Student: The target is a RAP domain-containing protein from Emiliania huxleyi: MVATIAQPSGLQRSVADALAAVRSGFEEEHLEPRTGYSLDLALPSSRIAVEVDGPSHFLLPGGLGVRRPNGPTLLKRCLLAAAGWRVISVPFYEWDGFATAKERQTYLQGLLG

The starting antibody Fv is: VH: QVQLVQSGAEVKKPGSSVKVSCKASGGTFNYFQYSWVRQAPGQGLEWMGSINIRRGTRNYAQKFQGRVTITADESTSTAYMELSSLRSEDTAVYYCARLSMEEDPHWGQGTLVTVSS VL: DIQMTQSPSSVSASVGDRVTITCRASQGIGNLFNWYQQKPGKAPKLLIYATSNLESGVPSRFSGSGSGTDFTLTISSLQPEDFATYYCQQALDYITFGQGTKVEIK

Here is the predicted structure of the unmutated complex.
Amino acid sequence: MVATIAQPSGLQRSVADALAAVRSGFEEEHLEPRTGYSLDLALPSSRIAVEVDGPSHFLLPGGLGVRRPNGPTLLKRCLLAAAGWRVISVPFYEWDGFATAKERQTYLQGLLG
Amino acid sequence: QVQLVQSGAEVKKPGSSVKVSCKASGGTFNYFQYSWVRQAPGQGLEWMGSINIRRGTRNYAQKFQGRVTITADESTSTAYMELSSLRSEDTAVYYCARLSMEEDPHWGQGTLVTVSS
Amino acid sequence: DIQMTQSPSSVSASVGDRVTITCRASQGIGNLFNWYQQKPGKAPKLLIYATSNLESGVPSRFSGSGSGTDFTLTISSLQPEDFATYYCQQALDYITFGQGTKVEIK
């Protein structure tokens, strides 16, 4: 397989755009040196990682209720936390429902605390 | 395919209330938020408010604050809009819509509400 | 609330003409701006989102441009099926629509 340059998903792009309106300084696709993971959106100065979790990060899609992250997603979060990162998940099933930028920005501000 | 099917036309007297329903099918009801948009005869579109089902949050346009109530019933996949203290200028077609920044919007067929003295 | 003011209120044009509709927001809204088309008796249909992106299935004769407070919808060669009323809509804070522009085919 020819190695391809990673392309951020449309979901990740929309989160990055909204995040830029809330907090400056986030880097996209930050390679974390201790764990080897690529962080979707990272603020290294504050050690905040914002992980944009599409459908592939969750166990079988369901109807109503809380979706559970799959094993690889949980492991990534655990290892990043152990490396000192504050890991924030933005799941697709919450993100896709917003109709205005202000709703998205308010949501992100709440997650960032 | 997401479909939004609204309740039928209504004729109301001034001072009364109306409650319009919007049943969603062909998709996941609680995944999105639903807006209500009205259009008086020969006039433009006017957003009234919305409900985000999963988060339970409601937003209302300032003009309708205090007169509109938007609710949902997840067990029947149905959103509702109730408008109180009706006046003749509330005569309009009322649409429910699934508006989104990322996905194609979906609109109901509209419900004509006529307020006549 | 963010007010959206469209211009003109109506335009009468021939098939093949270039039609331009403008919309002004009462405050800056970045690119958080959409155009809708509505034909008589039908619900509105999204044409353009985020200022300049054509919705799937929308003919390439439609285009959008602008930024900040001033936005433009252009129909490069008007077709008979483009008879409709066009609405702008902001998606920054709450949702507001412009008052509409009726396009009539001569």

How does it sit?

Tutor: Mainly over target residues Phe92 to Tyr107, where a short loop links helical stretches. Numbering is sequential along each chain; H: and L: mark the antibody's heavy and light chains, and unprefixed residues are the target's. H:Met101 lies across Ala99, Thr100, Ala101 and Arg104, H:Glu102 forms a salt bridge with Arg104, and the CDR-L3 backbone hydrogen-bonds to Ala101 and Lys102. All structures and binding effects here are computed, not measured. The best design so far is our reference.

Student: L:Ala91 in CDR-L3 makes a backbone hydrogen bond with Ala101. L:A91N: good idea or bad idea?

Tutor: Good idea; predicted affinity rises, and this candidate becomes the reference. Asparagine keeps that bond, rests against Thr100 and hydrogen-bonds to the Ala99 backbone. Its amide probably satisfies a polar group that alanine cannot.

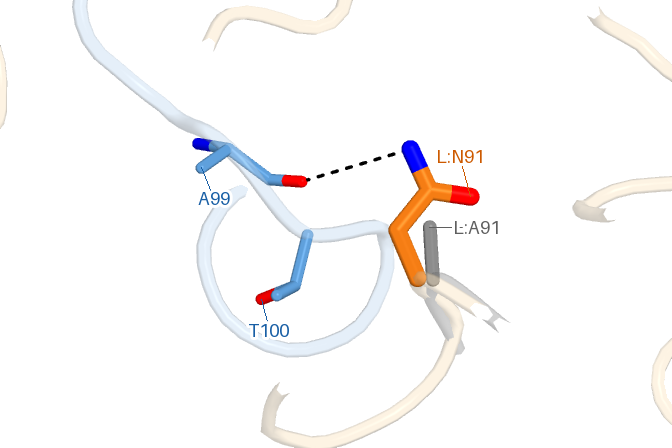
L:A91N beside Ala99 and Thr100, with the old side chain gray, the new one orange and target residues blue. Each close-up shows one of several predicted models, with close polar atoms joined by dashes; only those that persist from model to model count as bonds in the text.

Student: H:Asn52 in CDR-H2 grazes Gly97 and Phe98. Does H:N52Y strengthen binding?

Tutor: No; modelled binding about matches the reference, which stays. Tyrosine contacts Glu94, Gly97 and Phe98 and hydrogen-bonds to the Glu94 backbone, but L:Asn91 loses Thr100. Gain and loss may cancel.

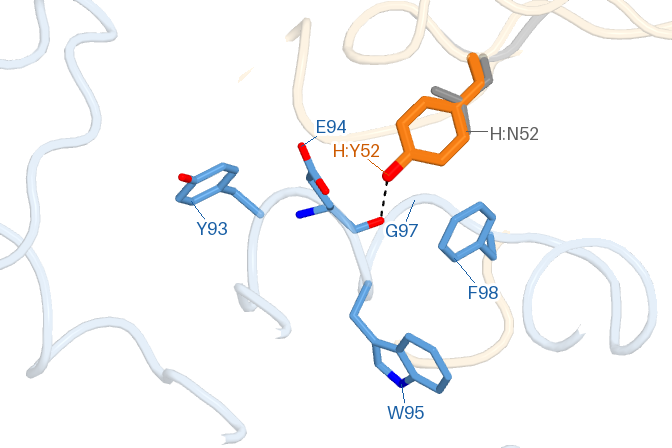
H:N52Y near Glu94, Gly97 and Phe98.

Student: L:Leu92 bonds backbone to backbone with Ala101 and Lys102. Does L:L92S compromise recognition?

Tutor: Yes, predicted recognition suffers. Those bonds survive, but the pose shifts and H:Tyr31 loses a hydrogen bond to Arg67. Leucine's bulk may help position the loop.

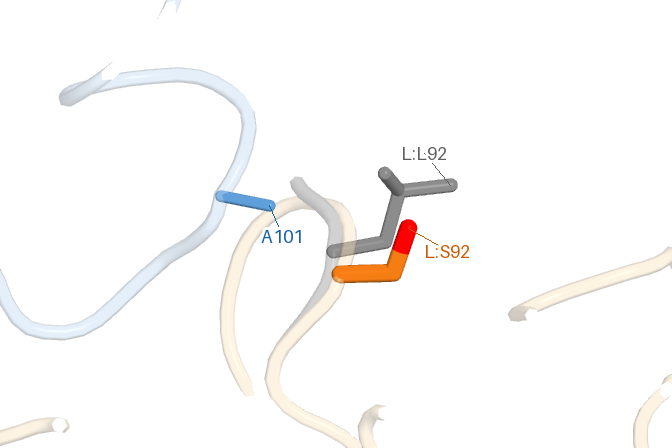
L:L92S beside Ala101.

Student: L:Asp93 rests against Lys102. Is it correct that L:D93N outperforms the reference?

Tutor: Incorrect; it is predicted to underperform badly. No reliable pose emerges, so its contacts are unknown. Asparagine has nearly the same shape, which suggests that the negative charge beside lysine matters.

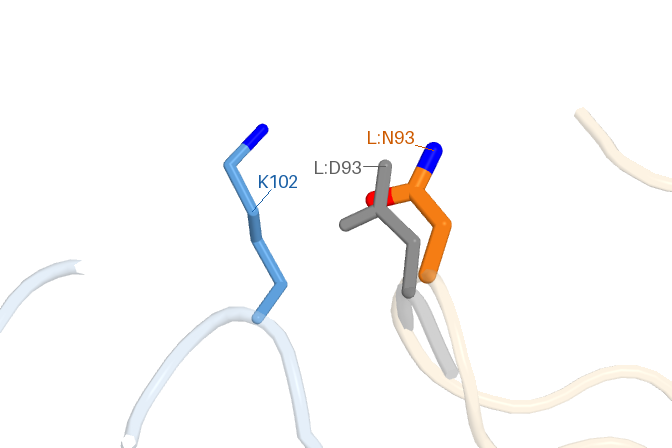
L:D93N near Lys102, overlaid on the earlier design's pose.

Student: L:Ile95 lightly brushes Ala99 and Thr100. Is L:I95V harmful or helpful?

Tutor: Harmful, the prediction suggests. Valine brushes only Thr100, and the bond from H:Tyr31 to Arg67 disappears. Isoleucine's extra carbon may fill useful space against the target loop.

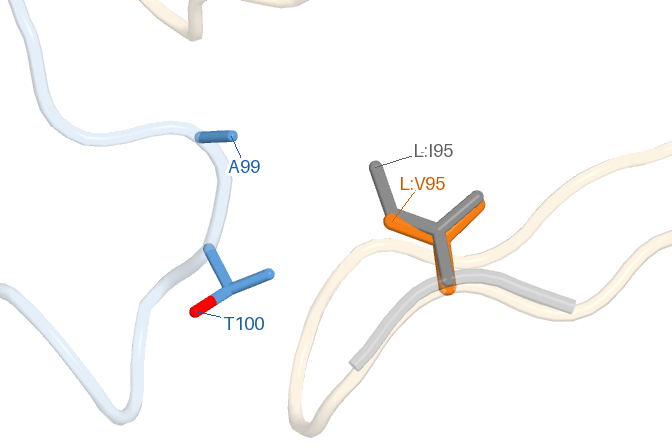
L:I95V beside Ala99 and Thr100.

Student: In the reference, H:Gln33 in CDR-H1 only skims Gly97, Ala99 and Glu103. Is H:Q33T an upgrade or a downgrade?

Tutor: A predicted upgrade, and our new reference. Threonine hydrogen-bonds to the Gly97 backbone through both its backbone and side chain, bonds to Glu103, and sits against Ala99 and Glu103. H:Phe32 gains Gly97 and H:Tyr31 gains Glu94, though H:Tyr31 leaves Arg67 and H:Arg54 leaves Tyr93. The shorter side chain probably lets the loop settle closer.

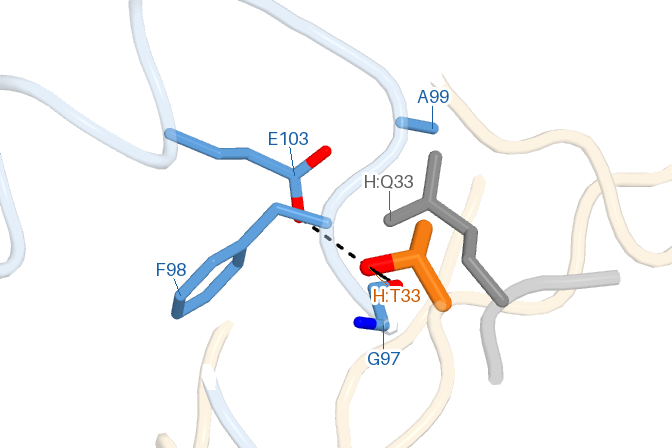
H:Q33T among Gly97, Phe98, Ala99 and Glu103.

Student: H:Tyr31 now lies against Tyr93 and Glu94. H:Y31H: good idea or bad idea?

Tutor: Neither, really; computed binding holds steady, and we keep tyrosine. Histidine retains only Tyr93, so the Glu94 contact seems dispensable.

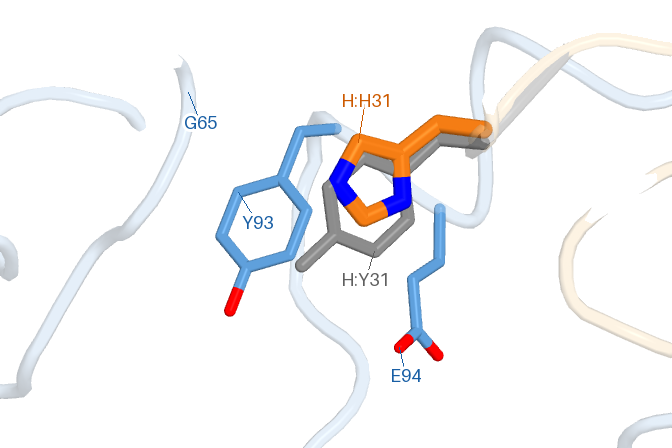
H:Y31H near Tyr93 and Glu94.

Student: H:Thr33 bonds to Gly97 and Glu103. Does H:T33D bring stronger binding?

Tutor: No, predicted binding weakens sharply. The antibody takes a different pose, with aspartate near the like-charged Glu94 and threonine's bonds gone. A carboxylate probably cannot replace a hydrogen-bond donor beside a backbone carbonyl and a glutamate.

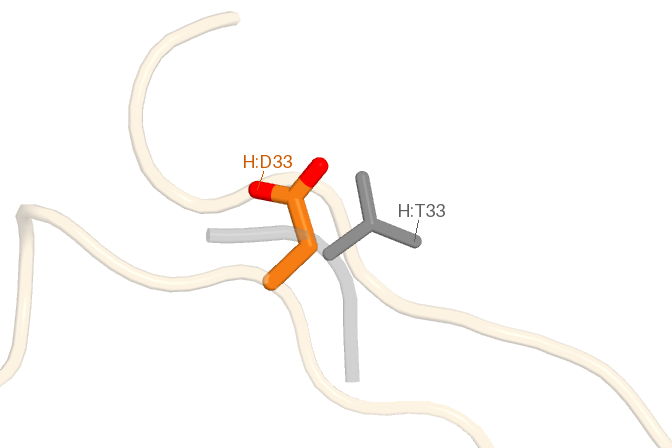
H:T33D, with the old binder overlaid on the new pose and no target residue close enough to draw.

Student: Does H:T33E, replacing that same threonine between Gly97 and Glu103, compromise recognition?

Tutor: Yes, severely, according to the prediction. The complex cannot be placed with confidence. As with aspartate, repulsion from Glu103 is a plausible cause, and extra length offers no rescue.

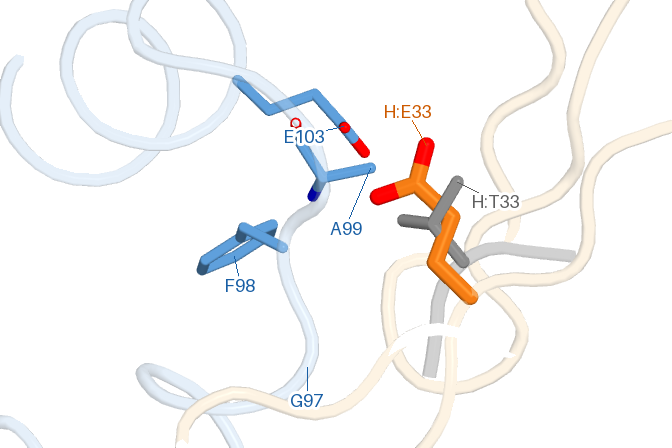
H:T33E near Gly97, Ala99 and Glu103, overlaid on the earlier design's pose.

Student: Back to H:Tyr31, against Tyr93 and Glu94. Is it correct that H:Y31M outperforms the reference?

Tutor: Incorrect; predicted performance is on par, so tyrosine stays. Methionine contacts Phe92 and Tyr93, and H:Thr28 reaches Leu64. H:Arg54 trades its Glu94 salt bridge for Tyr93 and approaches the like-charged Arg67, while H:Thr33 and L:Asn91 lose some packing. Position 31 seems tolerant, perhaps because each residue tried still covers Tyr93.

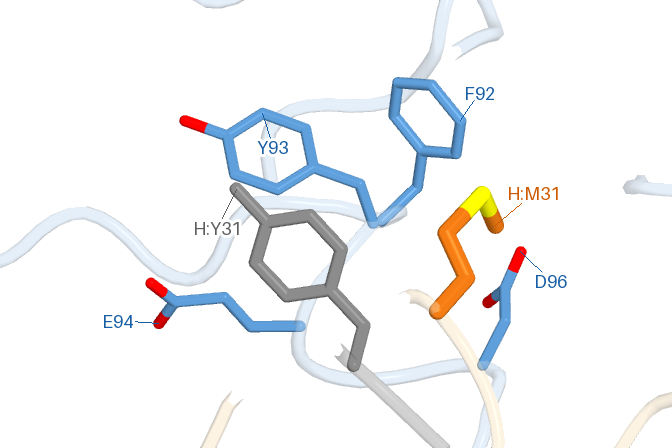
H:Y31M near Phe92, Tyr93 and Glu94.

Student: And H:T33Y, at the threonine bonded to Gly97 and Glu103: harmful or helpful?

Tutor: Harmful, in the model. Tyrosine leans on both residues without threonine's hydrogen bonds. New bonds from H:Asn59 to Glu103 and H:Glu102 to Ser14 don't compensate. The ring is probably too large to place its hydroxyl usefully.

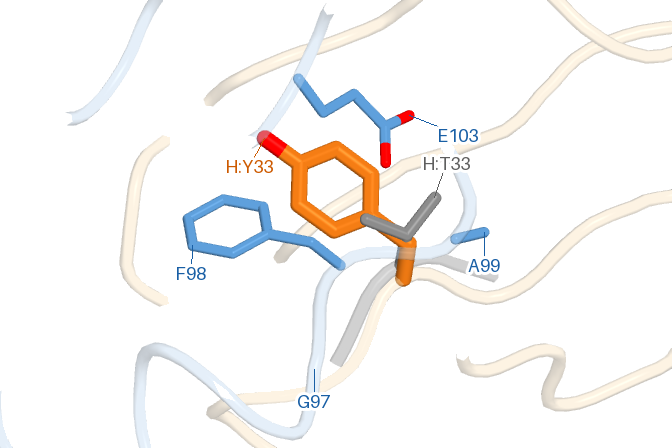
H:T33Y among Gly97, Phe98, Ala99 and Glu103.

Student: L:Leu32 in CDR-L1 sits against Ala101. Is L:L32H an upgrade or a downgrade?

Tutor: A computed upgrade, which becomes the reference. Histidine also sits against Ala101, while H:Arg55 gains a salt bridge with Glu94. The local contacts don't explain the improvement.

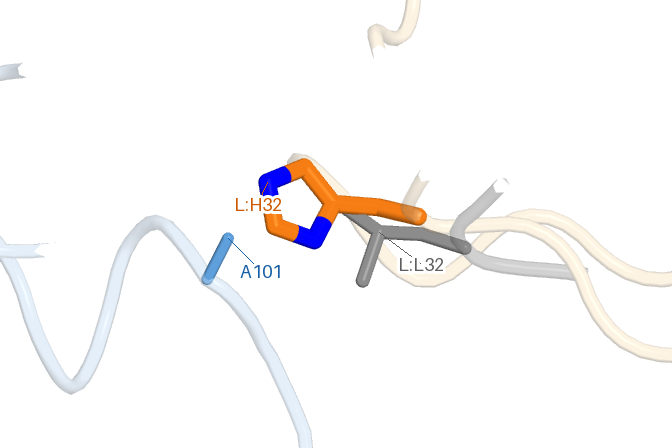
L:L32H beside Ala101.

Student: L:Tyr94 hardly reaches Thr100. L:Y94G: good idea or bad idea?

Tutor: Neither; expected binding is about the same, and the reference stands. Glycine is just as marginal at Thr100, so the ring apparently contributes little.

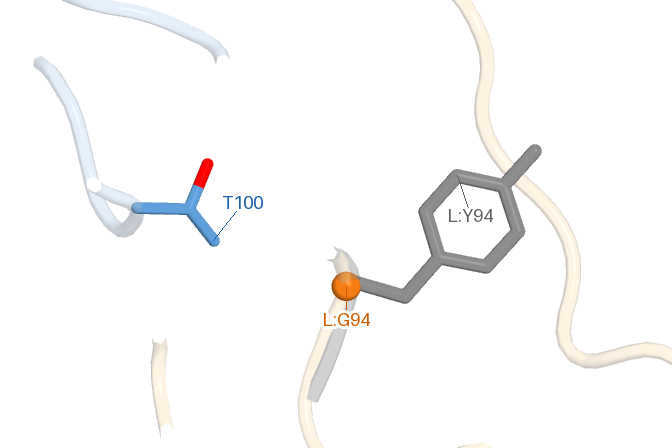
L:Y94G near Thr100.

Student: L:Asn91 bonds to the Ala99 and Ala101 backbones and touches Thr100. Does L:N91D bring stronger binding?

Tutor: No, modelled binding is far weaker. Aspartate keeps only the Ala101 bond. H:Thr33 loses Glu103 and H:Tyr31 loses Glu94, although H:Arg54 regains Tyr93. Aspartate cannot donate a hydrogen bond as the amide does, and burying its charge probably costs more than alanine's simple lack of a donor.

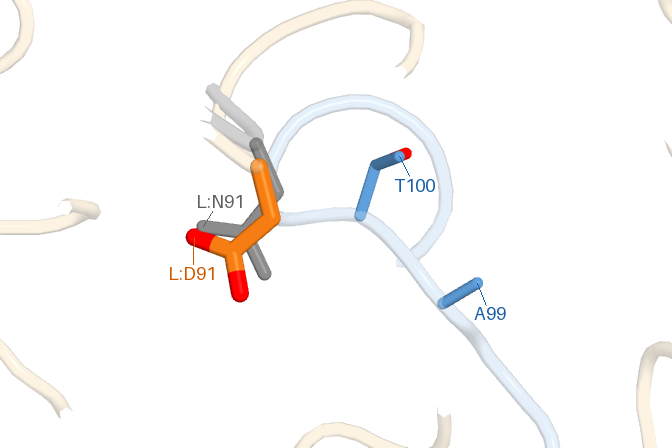
L:N91D beside Ala99 and Thr100.

Student: H:Arg55 in CDR-H2 pairs with Glu94 and lies against Phe98 and Tyr107. Does H:R55F compromise recognition?

Tutor: No, predicted recognition is essentially unaffected, and arginine stays. Phenylalanine touches the same residues without the salt bridge. Either covering this aromatic patch matters more than charge, or the ring makes up the loss.

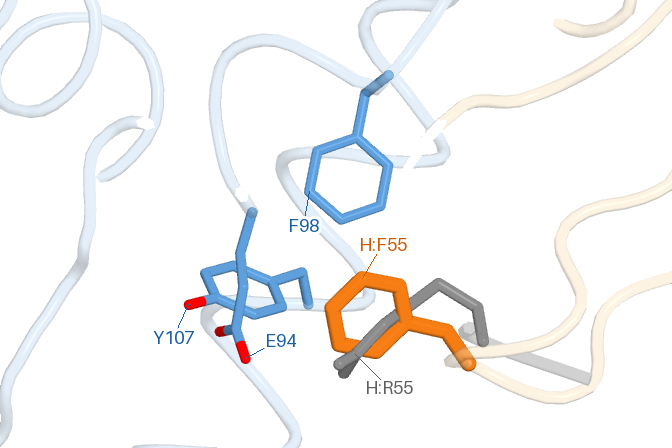
H:R55F among Glu94, Phe98 and Tyr107.

Student: H:Asn52 now grazes Gly97, Phe98 and Glu103. Is it correct that H:N52P outperforms the reference?

Tutor: Incorrect; it is predicted to underperform. Proline grazes only Glu103, H:Thr33 loses its hold on that residue, and H:Arg54 loses its Glu94 salt bridge. Since tyrosine is tolerated here, proline's constrained backbone may be disturbing the neighbouring loops.

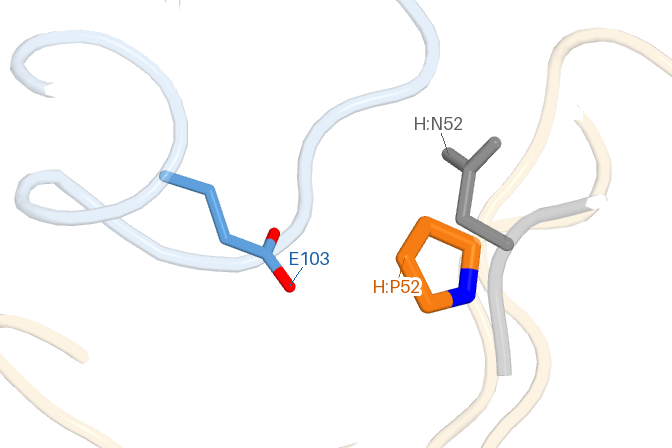
H:N52P near Glu103, with the old binder overlaid on the new pose.

Student: Which design is best overall?

Tutor: The one carrying H:Q33T + L:L32H + L:A91N, predicted to bind far better than the start, with a confidently modelled interface: VH: QVQLVQSGAEVKKPGSSVKVSCKASGGTFNYFTYSWVRQAPGQGLEWMGSINIRRGTRNYAQKFQGRVTITADESTSTAYMELSSLRSEDTAVYYCARLSMEEDPHWGQGTLVTVSS VL: DIQMTQSPSSVSASVGDRVTITCRASQGIGNHFNWYQQKPGKAPKLLIYATSNLESGVPSRFSGSGSGTDFTLTISSLQPEDFATYYCQQNLDYITFGQGTKVEIK

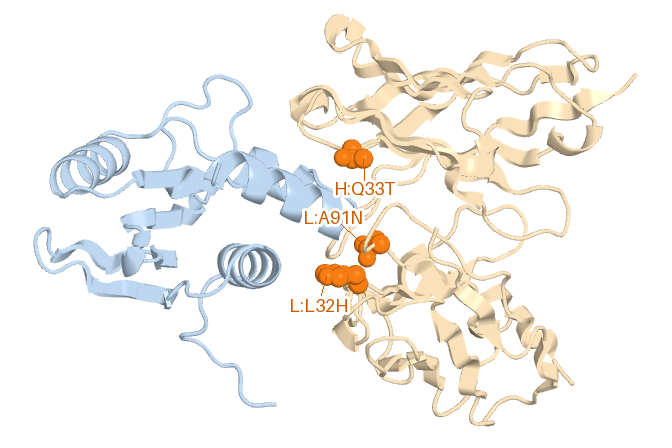
The whole final complex, with the target pale blue, the binder pale orange and side chains that differ from the start as orange spheres.

Student: What does this target want from a binder?

Tutor: The predictions favor small, neutral hydrogen-bond donors facing its exposed backbone: threonine at H:33 for Gly97, also reaching Glu103, and asparagine at L:91 for Ala99. They favor aspartate at L:93 beside Lys102, leucine over serine at L:92, isoleucine over valine at L:95, and histidine over leucine at L:32 against Ala101. H:Met101 and H:Glu102 hold Ala99 to Ala101 and Arg104 in the final model, though no substitution tests them.

There appears to be more freedom at H:31, H:55 and L:94. The predictions argue against acids at H:33 or L:91, a bulky ring at H:33, proline at H:52, and removing the charge at L:93.